A histidine projects from a helix of the target, a restriction endonuclease from Flavobacteriales, beside a patch of largely nonpolar side chains. This helix, a nearby strand and the adjoining loops form the site at which a nanobody (VHH) binder is modeled.

Target sequence: MIQTIENPETVKELLESIVTHLENRGYENIKADHPDYETPTKFIQQNDESELIPDVTARRNGSKYYFEIAQKTDKKDELVSKWKLLATMAHIKNSQFKVFVPHGSMQFTRRILKQNNIDAGVVSI

Starting binder sequence: EVQLVESGGGLVQPGGSLRLSCAASGRIFSINVMGWYRQAPGKGRELVAGITNSGRPIGYADSVKGRFTISRDNAKNTLYLQMNSLRPEDTAVYYCAFMTFRFDDEEVYVSTYWGQGTLVTVSS

Numbering is sequential along each chain and follows no antibody scheme. In the starting model, binder CDR3 pairs its backbone with target residues Lys42 to Gln46, while side chains from all three CDRs meet the helix between Leu85 and Lys93. In each round, a script introduces substitutions into the parent sequence, meaning the best design so far. All structures and effects on binding are computed, and none has been tested experimentally.

## Round 1: V110T

With V110T, the binder is predicted to hold the target far less firmly, and the parent sequence is kept. Binder Val110, in CDR3, rests against target Phe43 and Leu85 while its backbone hydrogen-bonds to those of target Ile44 and Gln46. The variant cannot be placed reliably on the target. Threonine has nearly the shape of valine, so the likely cost lies in bringing a hydroxyl into a nonpolar contact.

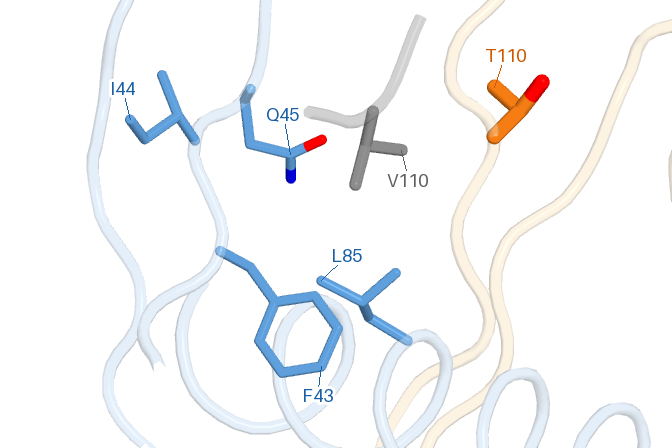
V110T is overlaid on the parent pose near target Phe43, Ile44, Gln45 and Leu85, with the old side chain in gray, the new one in orange and target residues in blue. The close-ups each come from a single predicted structure, whose polar contacts are dashed; some don't hold up in repeat predictions, and the text doesn't count them.

## Round 2: V33L+R56L+I58L+V108L

When V33L+R56L+I58L+V108L is present, the binder's hold is expected to loosen greatly, and the set is discarded. In the parent sequence, Val33 of CDR1 contacts target Thr88 and Ile92. In CDR2, Arg56 hydrogen-bonds to target Asn94 and Ile58 lies against target His91, while Val108 of CDR3 pairs with the target strand and touches its Phe43. No dependable pose emerges for the variant. Leucine removes a polar group at position 56 and the strand-favoring β-branch at 108, but no single substitution can be blamed.

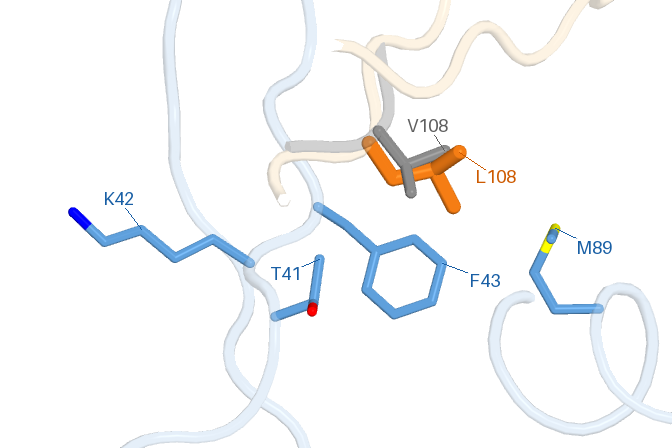
V108L is shown with target Thr41, Lys42, Phe43 and Met89.

## Round 3: T52D

For T52D, the prediction is enhanced binding, and the variant becomes the parent sequence. Binder Thr52, in CDR2, has no persistent contact with the target, whereas Asp52 hydrogen-bonds to target His91 and packs against it. A carboxylate is a good acceptor for an imidazole NH, so this new polar pairing plausibly accounts for the gain.

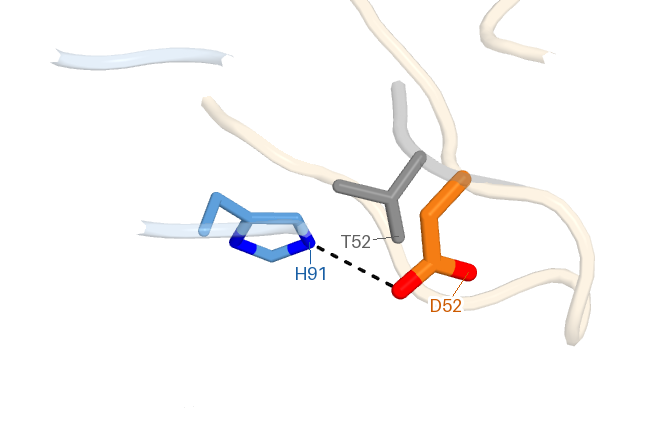
T52D is shown with target His91.

## Round 4: I58M

I58M appears inconsequential for predicted binding, and Ile58 stays. The binder's isoleucine lies against target His91, and methionine keeps that contact while also reaching target Thr88. The wider contact brings no evident benefit, perhaps because ordering a more flexible side chain offsets it.

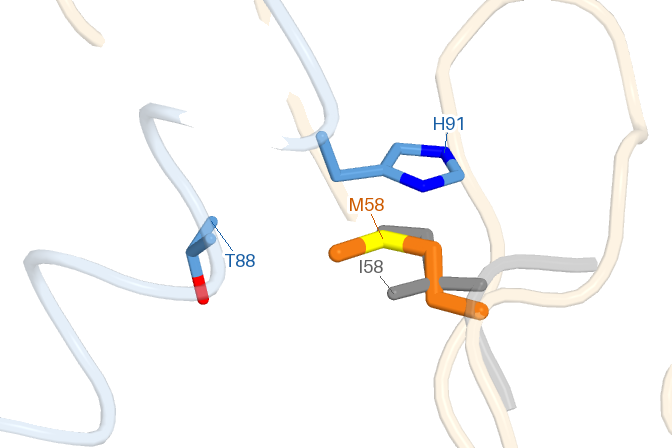
I58M is shown with target Thr88 and His91.

## Round 5: R56Y+I58K+Y109H

R56Y+I58K+Y109H is modeled as probably a much worse binder and is not retained. In the parent sequence, Arg56 now only grazes target His91, Ile58 packs against that histidine, and Tyr109 of CDR3 lies across target Ile44 and Gln46. The variant's position on the target is too uncertain for new contacts to be read. A positive charge at 58 may suit the histidine poorly, and a smaller, more polar ring at 109 may cover the strand less well, but these effects cannot be separated from that of R56Y.

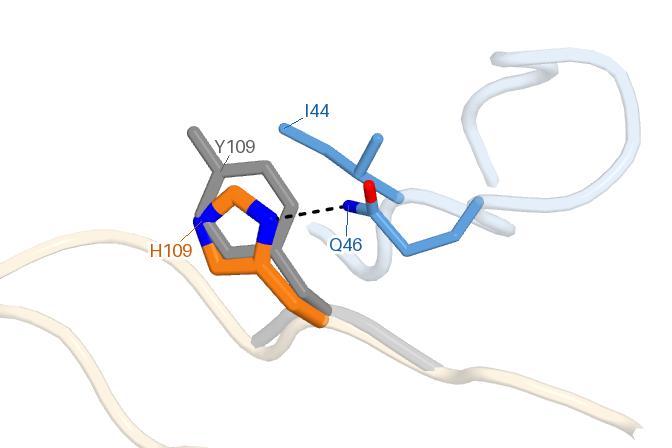
Y109H is shown with target Ile44 and Gln46.

## Round 6: I58L+M99I+V110E

With I58L+M99I+V110E, the modeled binder holds the target far less firmly, leaving the parent sequence unchanged. Before substitution, binder Ile58 contacts target His91, Met99 of CDR3 brushes target Leu85, and binder Val110 sits on target Phe43 and Leu85. The variant yields no trustworthy complex. A carboxylate on that nonpolar surface is a likely cause, consistent with V110T, although the other substitutions may contribute.

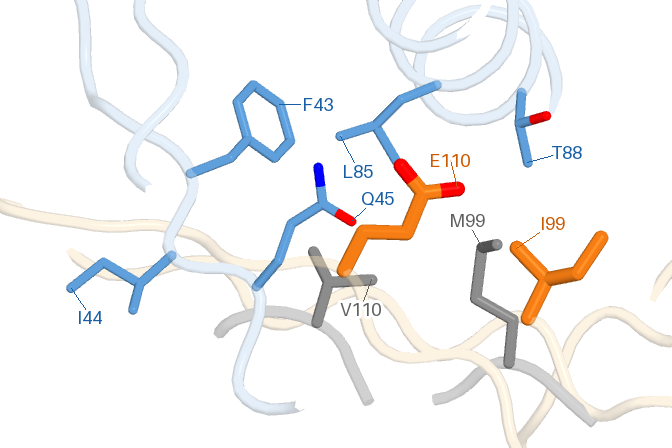
V110E and M99I are overlaid on the parent pose near target Phe43, Ile44, Gln45, Leu85 and Thr88.

## Round 7: M99Q+R102Y+E106R+E107K

Provided M99Q+R102Y+E106R+E107K is present, the binder's hold is expected to tighten, and all four CDR3 substitutions enter the parent sequence. Binder Gln99 skims target Leu85, as methionine does, and also target Thr88. Position 102 makes no lasting contact with either side chain, and position 106 remains at the fringe of target Thr41 and Lys42. Binder Lys107 still packs against target Ile44 but gives up the glutamate's packing and salt bridge with target Lys42. These contacts do not explain the gain, though they suggest that the salt bridge is dispensable.

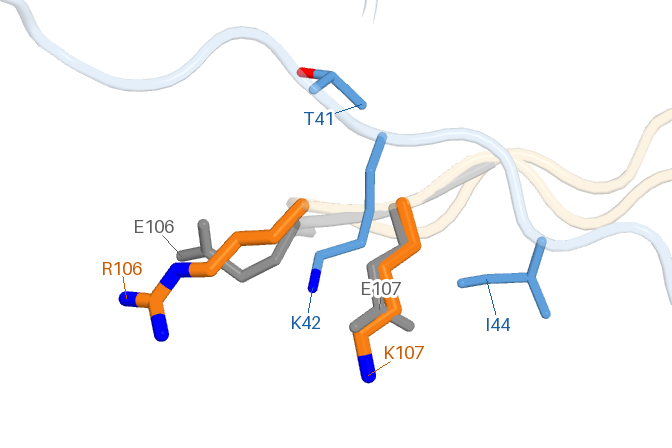
E107K and E106R are shown with target Thr41, Lys42 and Ile44.

## Round 8: V33A+I58M+S111T

For V33A+I58M+S111T, the prediction is essentially unchanged binding, so the parent sequence stands. Shortening binder Val33 to alanine leaves only marginal contact with target Thr88 and Ile92, and binder Ile31 also loses its packing on Ile92. Binder Met58 stays against target His91. At CDR3 position 111, the serine's hydrogen bond to target Gln46 gives way to light contact with Gln46 and Asn47. These losses seem tolerable, at least in this combination.

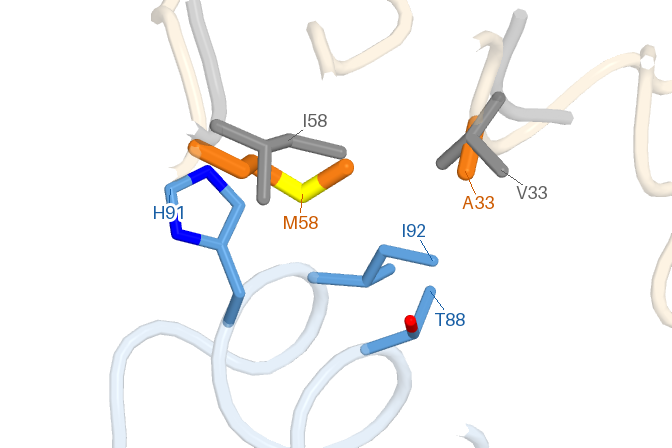
V33A and I58M are shown with target Thr88, His91 and Ile92.

## Round 9: V33T+D52G+F101L+F103V

V33T+D52G+F101L+F103V appears strongly detrimental to computed binding and is dropped. All four positions face the target helix in the parent sequence. In CDR3, Phe101 covers target Leu85, Thr88, Met89 and Ile92, and Phe103 covers target Met89 and Lys93. Binder Val33 meets target Thr88 and Ile92, and binder Asp52 bonds to target His91. The variant has no well-defined binding mode. Shrinking both aromatic residues while removing the carboxylate probably strips away much of the helix contact, although the individual costs are unknown.

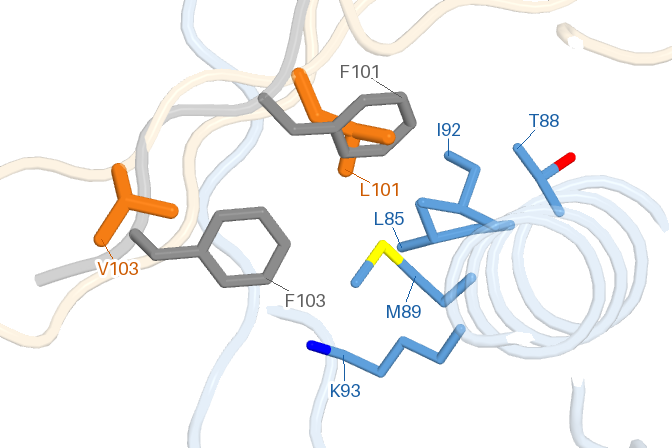
F101L and F103V are shown with target Leu85, Thr88, Met89, Ile92 and Lys93.

## Round 10: D52N

D52N is predicted to give what is probably a worse binder, and Asp52 is kept. The binder's aspartate hydrogen-bonds to and packs against target His91, whereas asparagine scarcely reaches it. Binder Arg56, which by this stage also bonds to and packs against His91, loses both interactions. Because the amide is close to the carboxylate in size, the result suggests that the negative charge matters, both for engaging the histidine and perhaps for positioning Arg56.

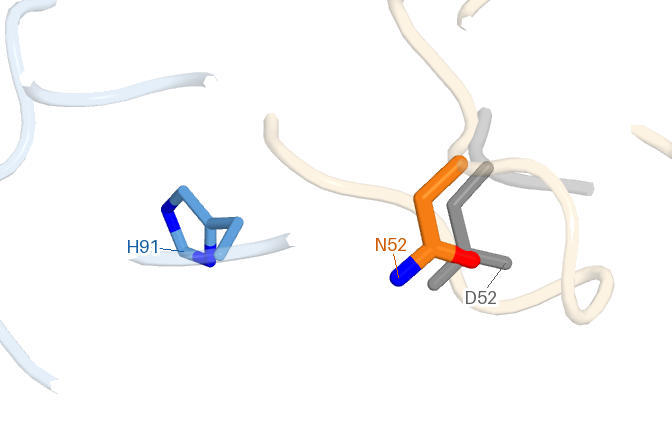
D52N is shown with target His91.

## Round 11: I31L+R106G+T112D

With I31L+R106G+T112D, the binder is computed to hold the target about as firmly, and the set is not adopted. Leucine at CDR1 position 31 preserves the contact with target Ile92, and binder Gly106, like arginine, only skirts target Thr41 and Lys42. In CDR3, Asp112 keeps the threonine's backbone hydrogen bond to target Asn47 and adds a hydrogen bond to target Gln45. Binder Phe103, however, no longer rests on target Lys93. The gain and loss may cancel, or both may be minor.

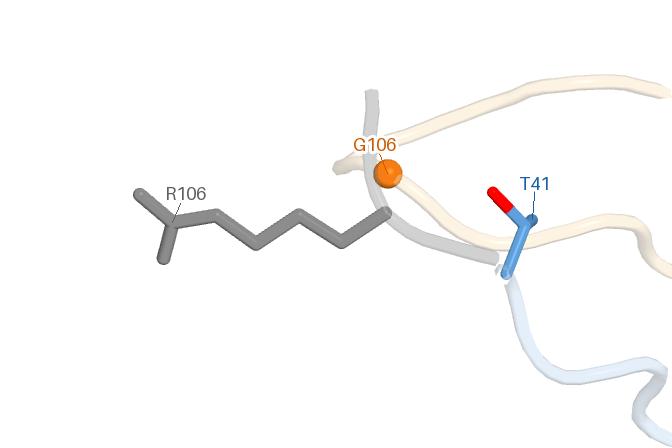
R106G is shown with target Thr41.

## Round 12: V108P+V110M+S111N

When V108P+V110M+S111N is present, the predicted hold loosens sharply, and the parent sequence is retained. Binder Val108 and Val110 supply backbone hydrogen bonds along target Lys42, Ile44 and Gln46, with their side chains on target Phe43 and, for Val110, Leu85. Binder Ser111 hydrogen-bonds to target Gln46. No credible placement is found for the variant. Proline lacks the amide hydrogen used in strand pairing, and methionine may fit poorly where compact valine sits, but neither effect is isolated here.

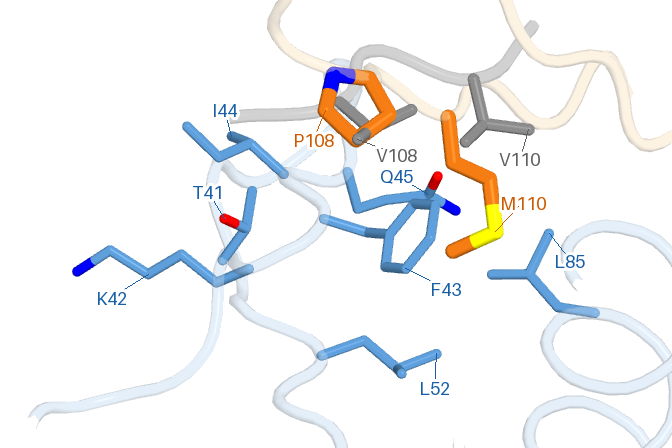
V110M and V108P are shown with target Thr41 to Gln45, Leu52 and Leu85.

## Round 13: T100N+K107V+T112N

For T100N+K107V+T112N, the prediction is enhanced binding, and these CDR3 substitutions join the parent sequence. Binder position 100 has no stable target contact before or after. Binder Val107 packs against target Lys42 as well as Ile44, where lysine meets only Ile44, and a neutral, β-branched residue should suit a strand next to a positive charge. Binder Asn112 retains the backbone bond to target Asn47 and adds hydrogen bonds to Gln45 and Asn47. Both ends of the paired segment thus gain contacts, a plausible basis for an improvement that belongs to the set as a whole.

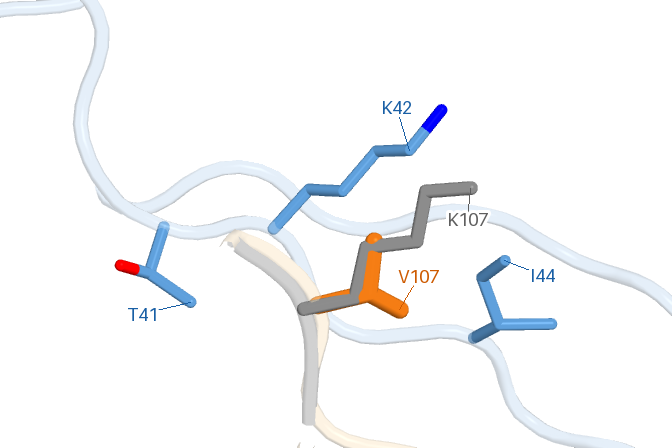
K107V is shown with target Thr41, Lys42 and Ile44.

## Round 14: S111T

S111T appears inconsequential for modeled binding, and Ser111 remains. Serine and threonine at this binder position both hydrogen-bond to target Gln46. The hydroxyl is preserved, and the extra methyl group seems to be accommodated without benefit.

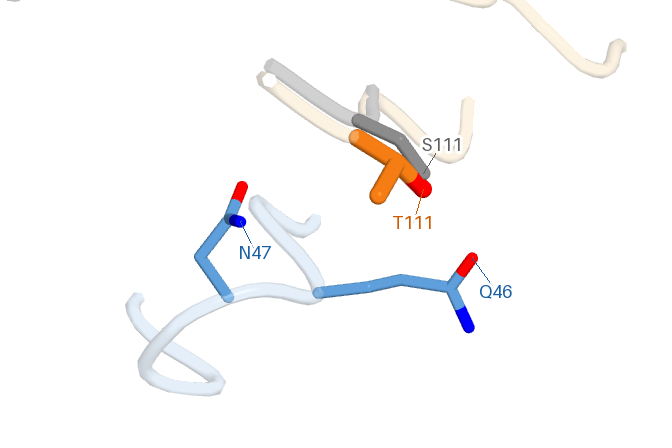
S111T is shown with target Gln46 and Asn47.

## Round 15: R56Y+P57I+R106K+Y109H

R56Y+P57I+R106K+Y109H is computed to be probably a far worse binder and is rejected. In the parent sequence, Arg56 hydrogen-bonds to target Asn94 and to both the side chain and backbone of target His91, whereas tyrosine keeps only the packing on His91. Binder Ile57 loses the proline's slight contact with that histidine. Binder Lys106 lacks the backbone bond that Arg106 now makes with target Lys42. Binder His109 retains contact with target Gln46 and hydrogen-bonds to it, but no longer covers target Ile44, and binder Ser111 loses its own bond to Gln46. R56Y and Y109H also occur together in round 5, which casts suspicion on the pair without distinguishing between them.

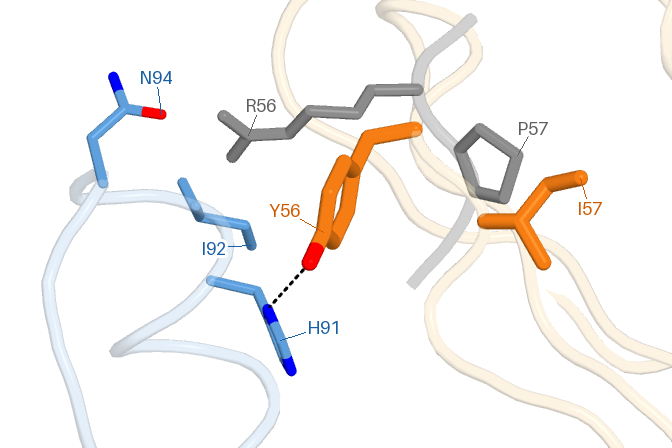
R56Y and P57I are shown with target His91, Ile92 and Asn94.

## Final design and target preferences

The best design is that of round 13, which differs from the start by T52D+M99Q+T100N+R102Y+E106R+E107V+T112N. It is predicted to bind far better than the starting nanobody, and its interface is modeled with confidence.

Final binder sequence: EVQLVESGGGLVQPGGSLRLSCAASGRIFSINVMGWYRQAPGKGRELVAGIDNSGRPIGYADSVKGRFTISRDNAKNTLYLQMNSLRPEDTAVYYCAFQNFYFDDRVVYVSNYWGQGTLVTVSS

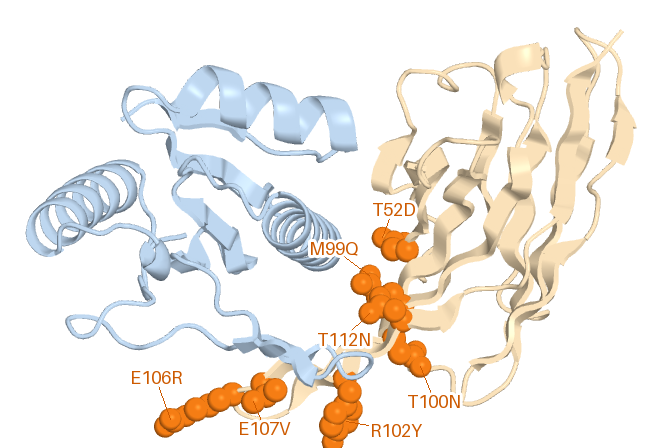
The final complex is shown with the target in pale blue, the binder in pale orange and the side chains that differ from the start as orange spheres.

Along the target strand, the predictions favor an extended CDR3 that pairs through the backbone of binder positions 106, 108 and 110. Valine is preferred at 110, against target Leu85, where even the similarly shaped threonine is very costly. Binder Val107, Val108 and Tyr109 cover target Lys42, Phe43 and Ile44. A small hydroxyl residue at 111 and a polar residue such as asparagine at 112 suit target Gln45 to Asn47.

On the helix, the predictions favor aspartate at binder position 52, over threonine or asparagine, to engage target His91, with binder Arg56 alongside and isoleucine or methionine at 58. Binder Phe101 and Phe103 cover the nonpolar surface around target Met89, while positions 31 and 33 seem to tolerate modest nonpolar changes.

The changes most clearly to avoid are a polar side chain at binder position 110 and loss of the carboxylate at 52. Proline in the paired strand, smaller residues at 101 and 103, and replacement of Arg56 or Tyr109 are also disfavored in the models, although that evidence comes only from combined substitutions.